The binder, an antibody Fv, covered a surface of mostly strands and a connecting loop near the N-terminus of a DUF971 family protein from Collimonas.

Target sequence: MKQVDTLSYLRNSNLLEIIRLDGSCLQITGRKLRLACRCGDCCSDRQQDLPPVDAEPAFKVEAVEAVGSYGIRLFFEDGHNRGIYPWSYLEQIGDMDIERRLPI

Starting design: VH: QVQLQQPGAEVVKPGASVRLSCKASGYTFTGFSINWVKQRPGQGLEWIGNIDPKNGKTNHNEKFKSKATLTADTSSSTAYMQLSSLTSDDSAVYYCARSLGPRGLFKYWGQGTTLTVSS VL: DVQMTQSPASLSVSVGETVTITCRASENADEPYAWYQQKQGKSPQLLVYASLNEAAGVPSRFSGSGSGTQYSLKINSLQSEDFGSYYCQHWSGGVATFGSGTKLEIK

The predicted pose of the binder on its target:
Amino acid sequence: MKQVDTLSYLRNSNLLEIIRLDGSCLQITGRKLRLACRCGDCCSDRQQDLPPVDAEPAFKVEAVEAVGSYGIRLFFEDGHNRGIYPWSYLEQIGDMDIERRLPI
Amino acid sequence: QVQLQQPGAEVVKPGASVRLSCKASGYTFTGFSINWVKQRPGQGLEWIGNIDPKNGKTNHNEKFKSKATLTADTSSSTAYMQLSSLTSDDSAVYYCARSLGPRGLFKYWGQGTTLTVSS
Amino acid sequence: DVQMTQSPASLSVSVGETVTITCRASENADEPYAWYQQKQGKSPQLLVYASLNEAAGVPSRFSGSGSGTQYSLKINSLQSEDFGSYYCQHWSGGVATFGSGTKLEIK
């Protein structure tokens, strides 16, 4: 696992950026982050086949909070804030194809 | 811990050249660009140029294109700036700074080298 | 070559006031301007970029805004440690340009 140099939220681009100590970079859109949320409510919604959230504020990250050395918590502009994202999960999200072509 | 080490001072004569060094530690040297910034006493910051240590590519502020030559030695994790044909206008503090990844944001700075051009 | 205008050049204000520093460029940047703070006799420090303060470094009273060719740094409820010089930075095509600087002094 590569060590993180810097985590930033790029507000104008709505991108979470993780820069590693080797200079490699992971960028994840706010939309991808929201659609990948693993909080209890989001998991429950998926299990019930409820449609995914579909409003612009839901995809815009308002704040980022560190959760010890484990990962981050994201705060979205629609008030959604229960999602915890471990570093390893952020790597997985970066590889996911969950945007426009999600099998909803 | 990311660090950029620069000599504190250099004194040189007019007309000479000098090579300023910036030794990096605490990260993969070839992963980030090194930028050089000039600041005369009591004045603002001027960007001189940068170098990508991975491939040796450089960009320059047009004002410094003939004045400054940027190189990097990956075996010693050290970036260099050579200043030529020195005049009193070249007397300044020179900083090196590491980018924040592919973008031109300067997260880590050296302490600066004070260059005095004096007869 | 990018032409940068930073204003004001200097400002004398009291603790608790709100300050806005503005930078304008002749061309759009590839990304929002970076802002640097420099204390007397010290290296500059990256203060704000991308409109999100780092958890470990920058107080929430600092905020950046803007788009296109104009960006601003706002400092709410100024503290005594905020006095010093401030620089914006334009970035485009691998080339950086600093604003001329703003010296923020205690009234």

H: and L: mark the binder's heavy and light chains, numbered sequentially, and target residues have no prefix. H:T28 and H:F32 lay against the I19–G23 segment. H:R98 and H:K107 formed salt bridges with D5, as H:R103 did with E17, while H:L100 packed on T6 and I19, and L:Y49 on S8 and L10. All structures and effects on binding were computed, and none has been tested experimentally. Each variant was compared with its parent, the best design up to that point.

## Variant 1

H:F32H/H:R103W replaced the CDR-H1 ring that packed on I19, L21 and G23, and the CDR-H3 arginine paired with E17. The predicted effect was strongly negative, and no reliable binding pose emerged. Lost nonpolar packing, lost charge pairing or both may have been responsible.

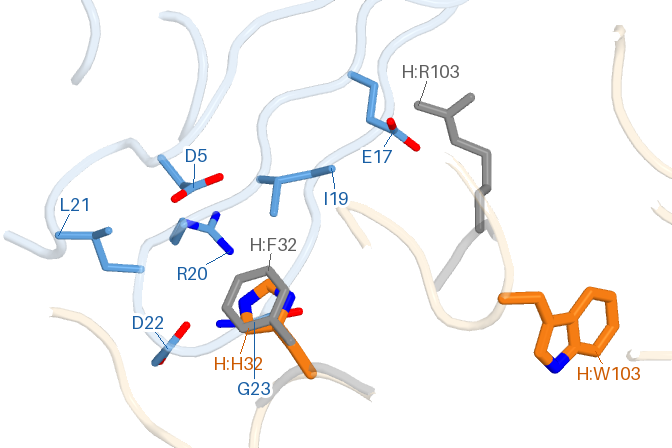
H:F32H/H:R103W overlaid on the parent's pose near E17, I19 and L21, with old side chains gray, new ones orange and target residues blue. Only one of the repeated predictions is pictured each time, with dashes for its possible hydrogen bonds; the text counts only contacts that most of the models share.

## Variant 2

L:D30S/L:E31D/L:S51D changed two CDR-L1 residues with no stable target contact and a CDR-L2 serine that grazed R11 and N12. The combination was expected to help and became the parent. L:D51 packed against R11 and formed a salt bridge with it, a plausible source of the gain, though the edit was not tested alone.

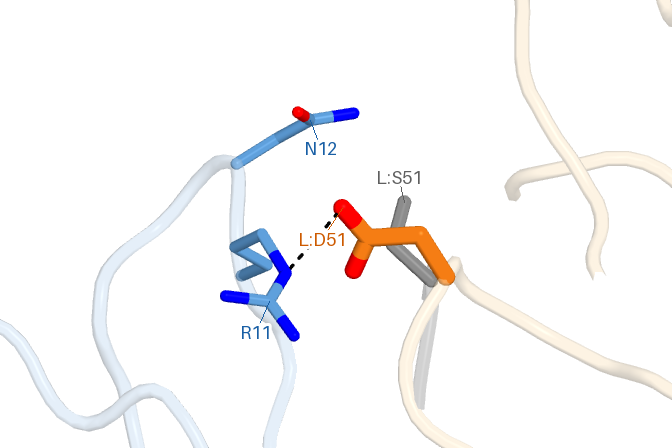
L:S51D beside R11 and N12.

## Variant 3

H:Y108F removed the hydroxyl from a CDR-H3 tyrosine at the fringe of D5. It was expected to hurt. The phenylalanine made the same marginal contact, leaving the result unexplained.

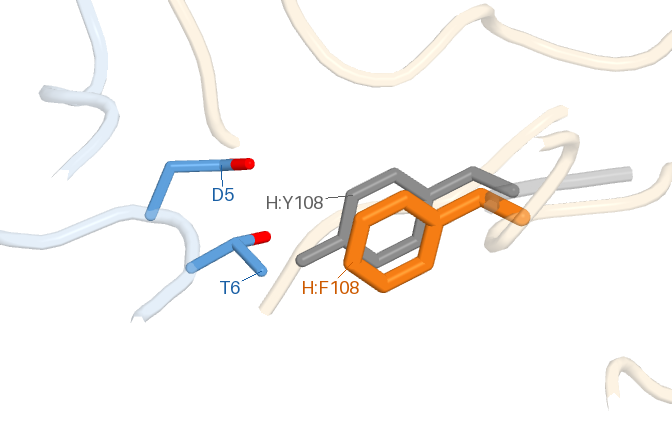
H:Y108F near D5 and T6.

## Variant 4

H:F32Y/L:Y49F added a hydroxyl to the ring on I19, L21 and G23, and took one from a framework tyrosine that packed on S8 and L10 and hydrogen-bonded to E17. The predicted effect was strongly negative. The complex could not be modeled with confidence; crowding at H:32 or the missing hydrogen bond could have contributed.

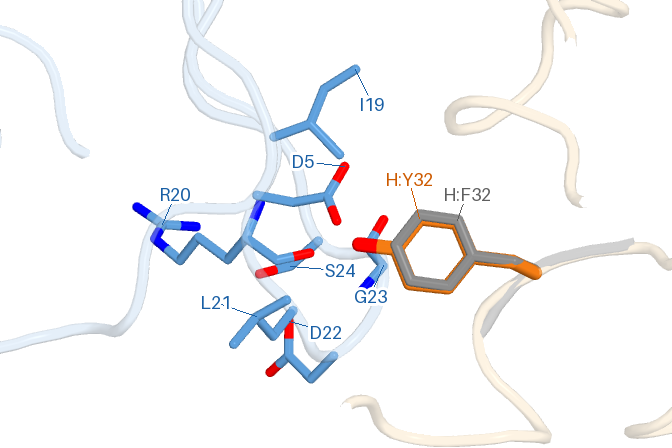
H:F32Y overlaid on the parent's pose beside I19, L21 and G23.

## Variant 5

H:F32V/L:D51N/L:L52I shrank the same phenylalanine, neutralized the partner of R11 and reshaped a leucine resting on Y9. Together the edits were expected to hurt severely. No dependable pose remained from which to separate their effects.

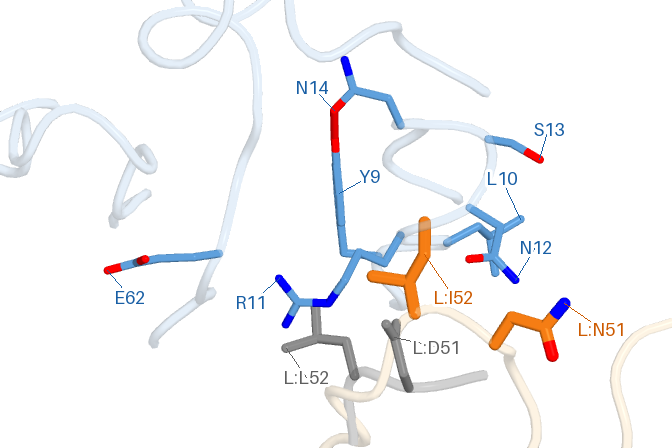
L:D51N/L:L52I overlaid on the parent's pose near Y9 and R11.

## Variant 6

H:F32I alone exchanged the ring on I19, L21 and G23 for a branched aliphatic side chain. A large negative effect was predicted, with no credible pose. Hydrophobicity was apparently insufficient here, and the flat ring may suit G23, where the absence of a side chain exposes the backbone.

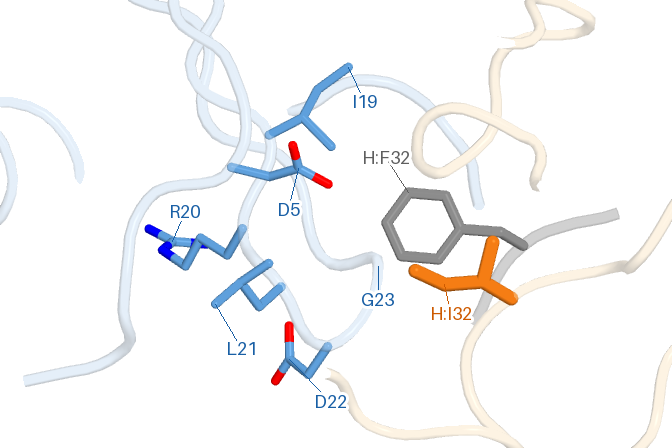
H:F32I beside I19, L21 and G23.

## Variant 7

H:Y108L/L:Y49V replaced two tyrosines, one skirting D5 and the other engaging S8, L10 and E17. Predicted binding was essentially unchanged, and the parent was retained. Neither new residue held a steady contact. The L:Y49 interactions therefore seemed dispensable, unless the edits offset each other.

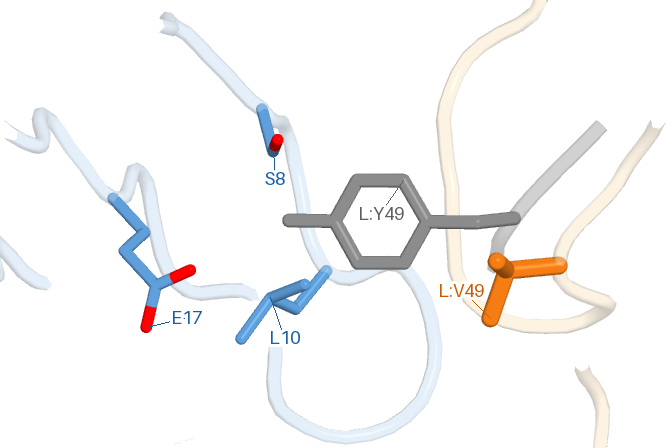
L:Y49V near S8, L10 and E17.

## Variant 8

H:L100I/L:P32D altered the CDR-H3 leucine on T6 and I19 and a CDR-L1 proline with no lasting target contact. The predicted effect was positive, and both edits were carried forward.

H:I100 kept only T6, and L:D32 made no stable contact. However, L:S30 gained a backbone hydrogen bond to N12, while L:D31 packed on L10 and hydrogen-bonded to the R11 backbone. Removing the proline may have let CDR-L1 settle against the target, although neither edit was isolated.

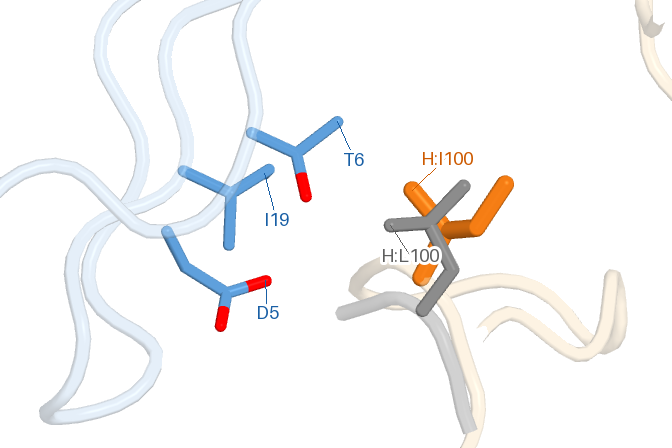
H:L100I near D5, T6 and I19.

## Variant 9

L:G93N added a polar side chain at a CDR-L3 position with no persistent target contact. The predicted effect was neutral, and the edit was not kept. The asparagine likewise found no partner, probably being too far away.

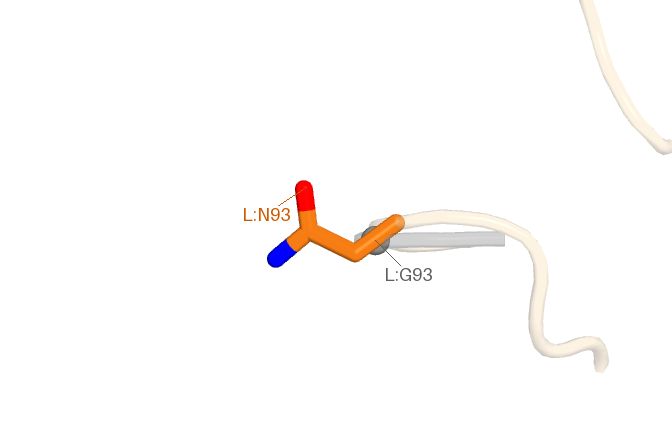
L:G93N, with no target residue close enough to draw.

## Variant 10

H:G101T/H:R103N/L:S30D changed a glycine grazing I19, the arginine paired with E17 and the serine whose backbone bonded to N12. This set was expected to hurt greatly and yielded no trustworthy pose. As in variant 1, the E17 salt bridge was removed, but added bulk at H:101 or charge at L:30 could also have mattered.

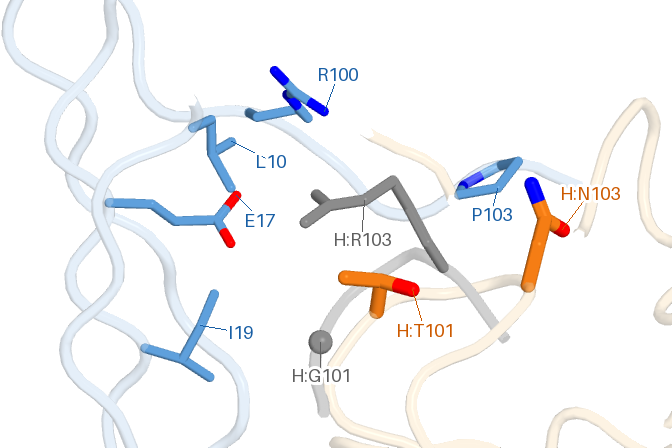
H:G101T/H:R103N overlaid on the parent's pose near L10, E17 and I19.

## Variant 11

H:F32L placed leucine where the ring now packed on D5 as well as I19, L21 and G23. The predicted effect was strongly negative, and the pose became uncertain. Like isoleucine, leucine presumably could not reproduce the broad aromatic face.

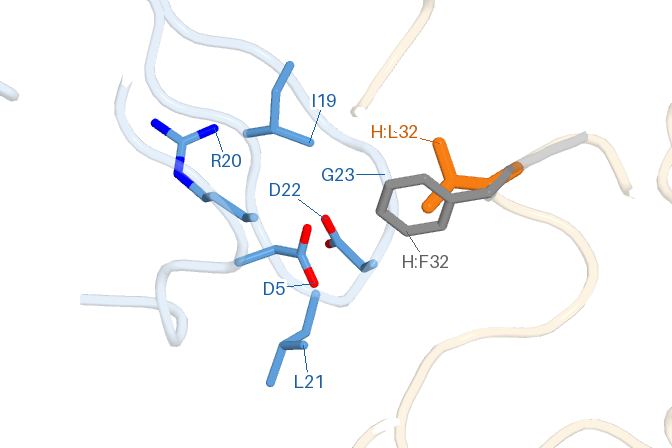
H:F32L overlaid on the parent's pose near D5, I19, L21 and G23.

## Variant 12

H:T28P/L:N53P introduced two prolines. H:T28 had touched D22 and shared a backbone hydrogen bond with L21; L:N53 had packed on S8 and bonded to the Y9 backbone. The pair was expected to hurt. H:P28 packed on L21 and D22, but L:P53 disengaged. Both hydrogen bonds disappeared, a likely cost of proline having neither a backbone NH nor a polar side chain.

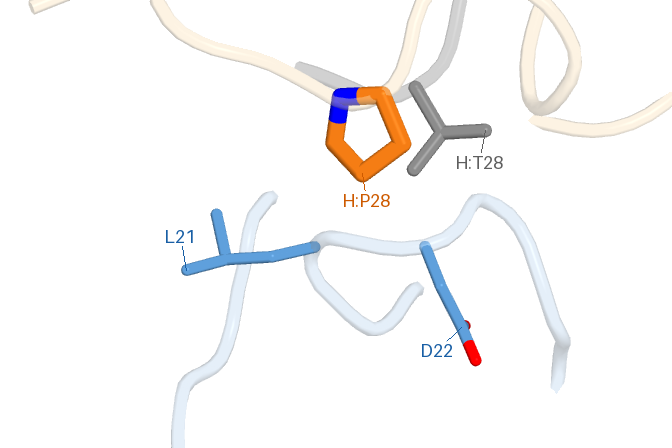
H:T28P beside L21 and D22.

## Variant 13

H:Y27S/H:Y108E replaced tyrosines that only brushed L21 and D5, respectively. The predicted effect was sharply negative, and no convincing pose was found. Such light contacts hardly explained it. The rings may have supported the binder's loops, or the glutamate may have been repelled by D5.

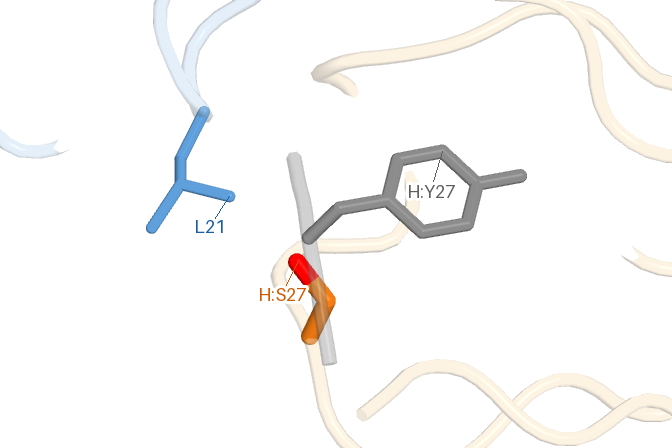
H:Y27S near L21.

## Variant 14

H:N55K/L:D51Y/L:N53D changed a CDR-H2 residue with no stable contact, an aspartate by now only grazing R11, and the asparagine on S8 and Y9. No appreciable change in binding was predicted, so the parent stayed.

H:K55 found no partner, L:Y51 packed on R11, and L:D53 merely brushed V64. L:L52 gained packing on S8, and L:Y49 exchanged its S8 hydrogen bond for one to E17 and packing on L10. H:K107 lost its D5 salt bridge. These gains and losses may have canceled.

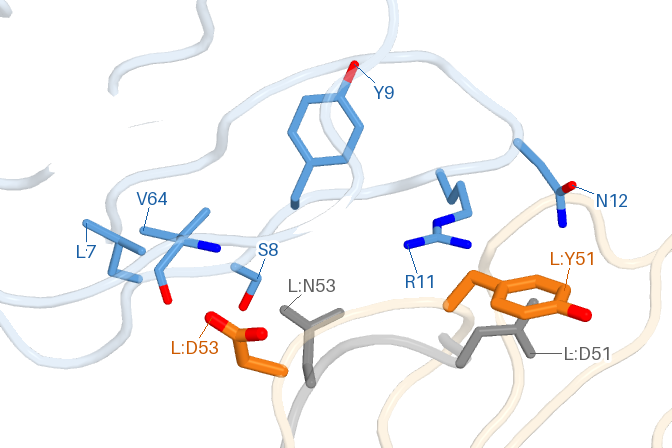
L:D51Y/L:N53D near S8, Y9, R11 and V64.

## Variant 15

H:F32H, this time alone, put a smaller, polar ring against D5, I19, L21 and G23. It was expected to hurt. The histidine packed only on G23 but hydrogen-bonded to the backbone of R20, L21 and G23. H:Y27 gained packing on L21, while L:N53 lost it on S8. A flat ring apparently preserved a pose, but polar bonds did not seem to repay the lost nonpolar contact.

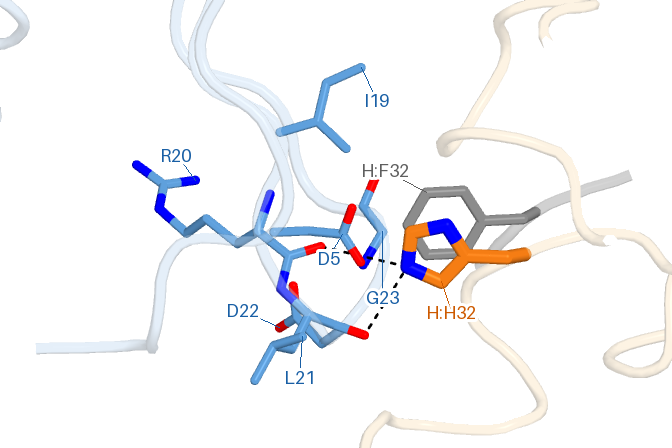
H:F32H near I19, R20, L21 and G23.

## Variant 16

H:G31L enlarged a CDR-H1 glycine lying just within reach of D22 and G23. The predicted effect was large and negative, with no well-defined pose. Leucine may have crowded this turn of the target or disturbed a loop conformation that needed glycine.

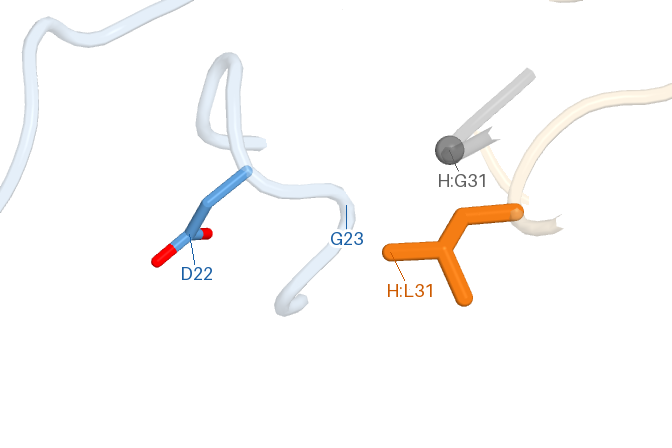
H:G31L beside D22 and G23.

## Variant 17

L:E54R reversed the charge of a CDR-L2 residue that had no steady target contact. It was expected to help and was kept. The arginine made no stable contact either, so direct interactions did not explain the gain, although longer-range electrostatics might.

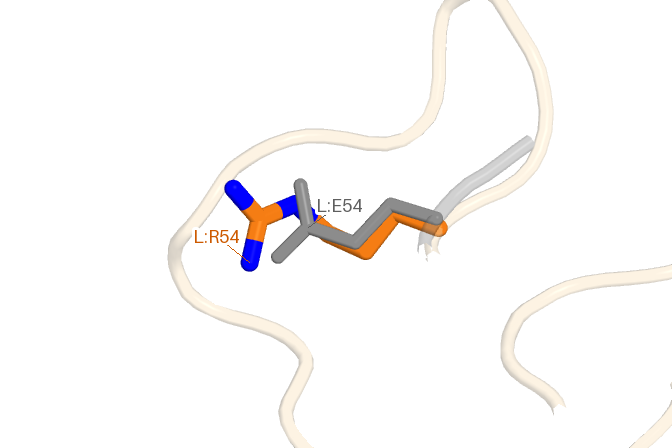
L:E54R, with no target residue near enough to show.

## Final design and target preferences

Variant 17 was the best overall, carrying H:L100I/L:D30S/L:E31D/L:P32D/L:S51D/L:E54R. Its predicted binding was far better than that of the starting design, with moderate confidence in the modeled interface.

Final design: VH: QVQLQQPGAEVVKPGASVRLSCKASGYTFTGFSINWVKQRPGQGLEWIGNIDPKNGKTNHNEKFKSKATLTADTSSSTAYMQLSSLTSDDSAVYYCARSIGPRGLFKYWGQGTTLTVSS VL: DVQMTQSPASLSVSVGETVTITCRASENASDDYAWYQQKQGKSPQLLVYADLNRAAGVPSRFSGSGSGTQYSLKINSLQSEDFGSYYCQHWSGGVATFGSGTKLEIK

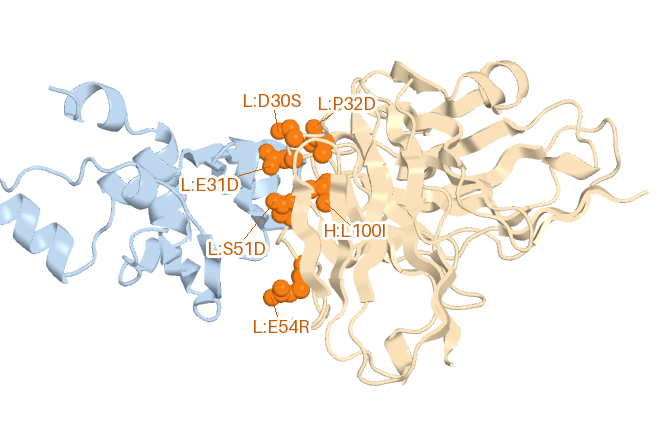
The final complex, with the target pale blue, the binder pale orange and side chains that differ from the start as orange spheres.

The predictions most clearly favored phenylalanine at H:32, against D5, I19, L21 and G23, with glycine beside it at H:31 and the H:T28 backbone bonded to L21. The favored designs also met the target's acids with basic residues, H:R98 and H:K107 at D5 and H:R103 at E17, and packed H:I100 on T6.

On the light chain, they favored small polar residues at the R11–S13 helical turn. L:S30 bonded to N12, and L:D31 ultimately bonded to the backbone of all three residues and the S13 side chain. L:Y49 and L:N53 covered S8 and Y9, but these positions and L:51 tolerated some combined replacements. Arginine was preferred to glutamate at L:54.

The predictions argued against aliphatic or polar substitutes for H:F32, bulk at H:31 and phenylalanine at H:108. On the weaker evidence of combined edits, they also disfavored removing H:R103, placing prolines at H:28 and L:53, and pairing serine at H:27 with glutamate at H:108.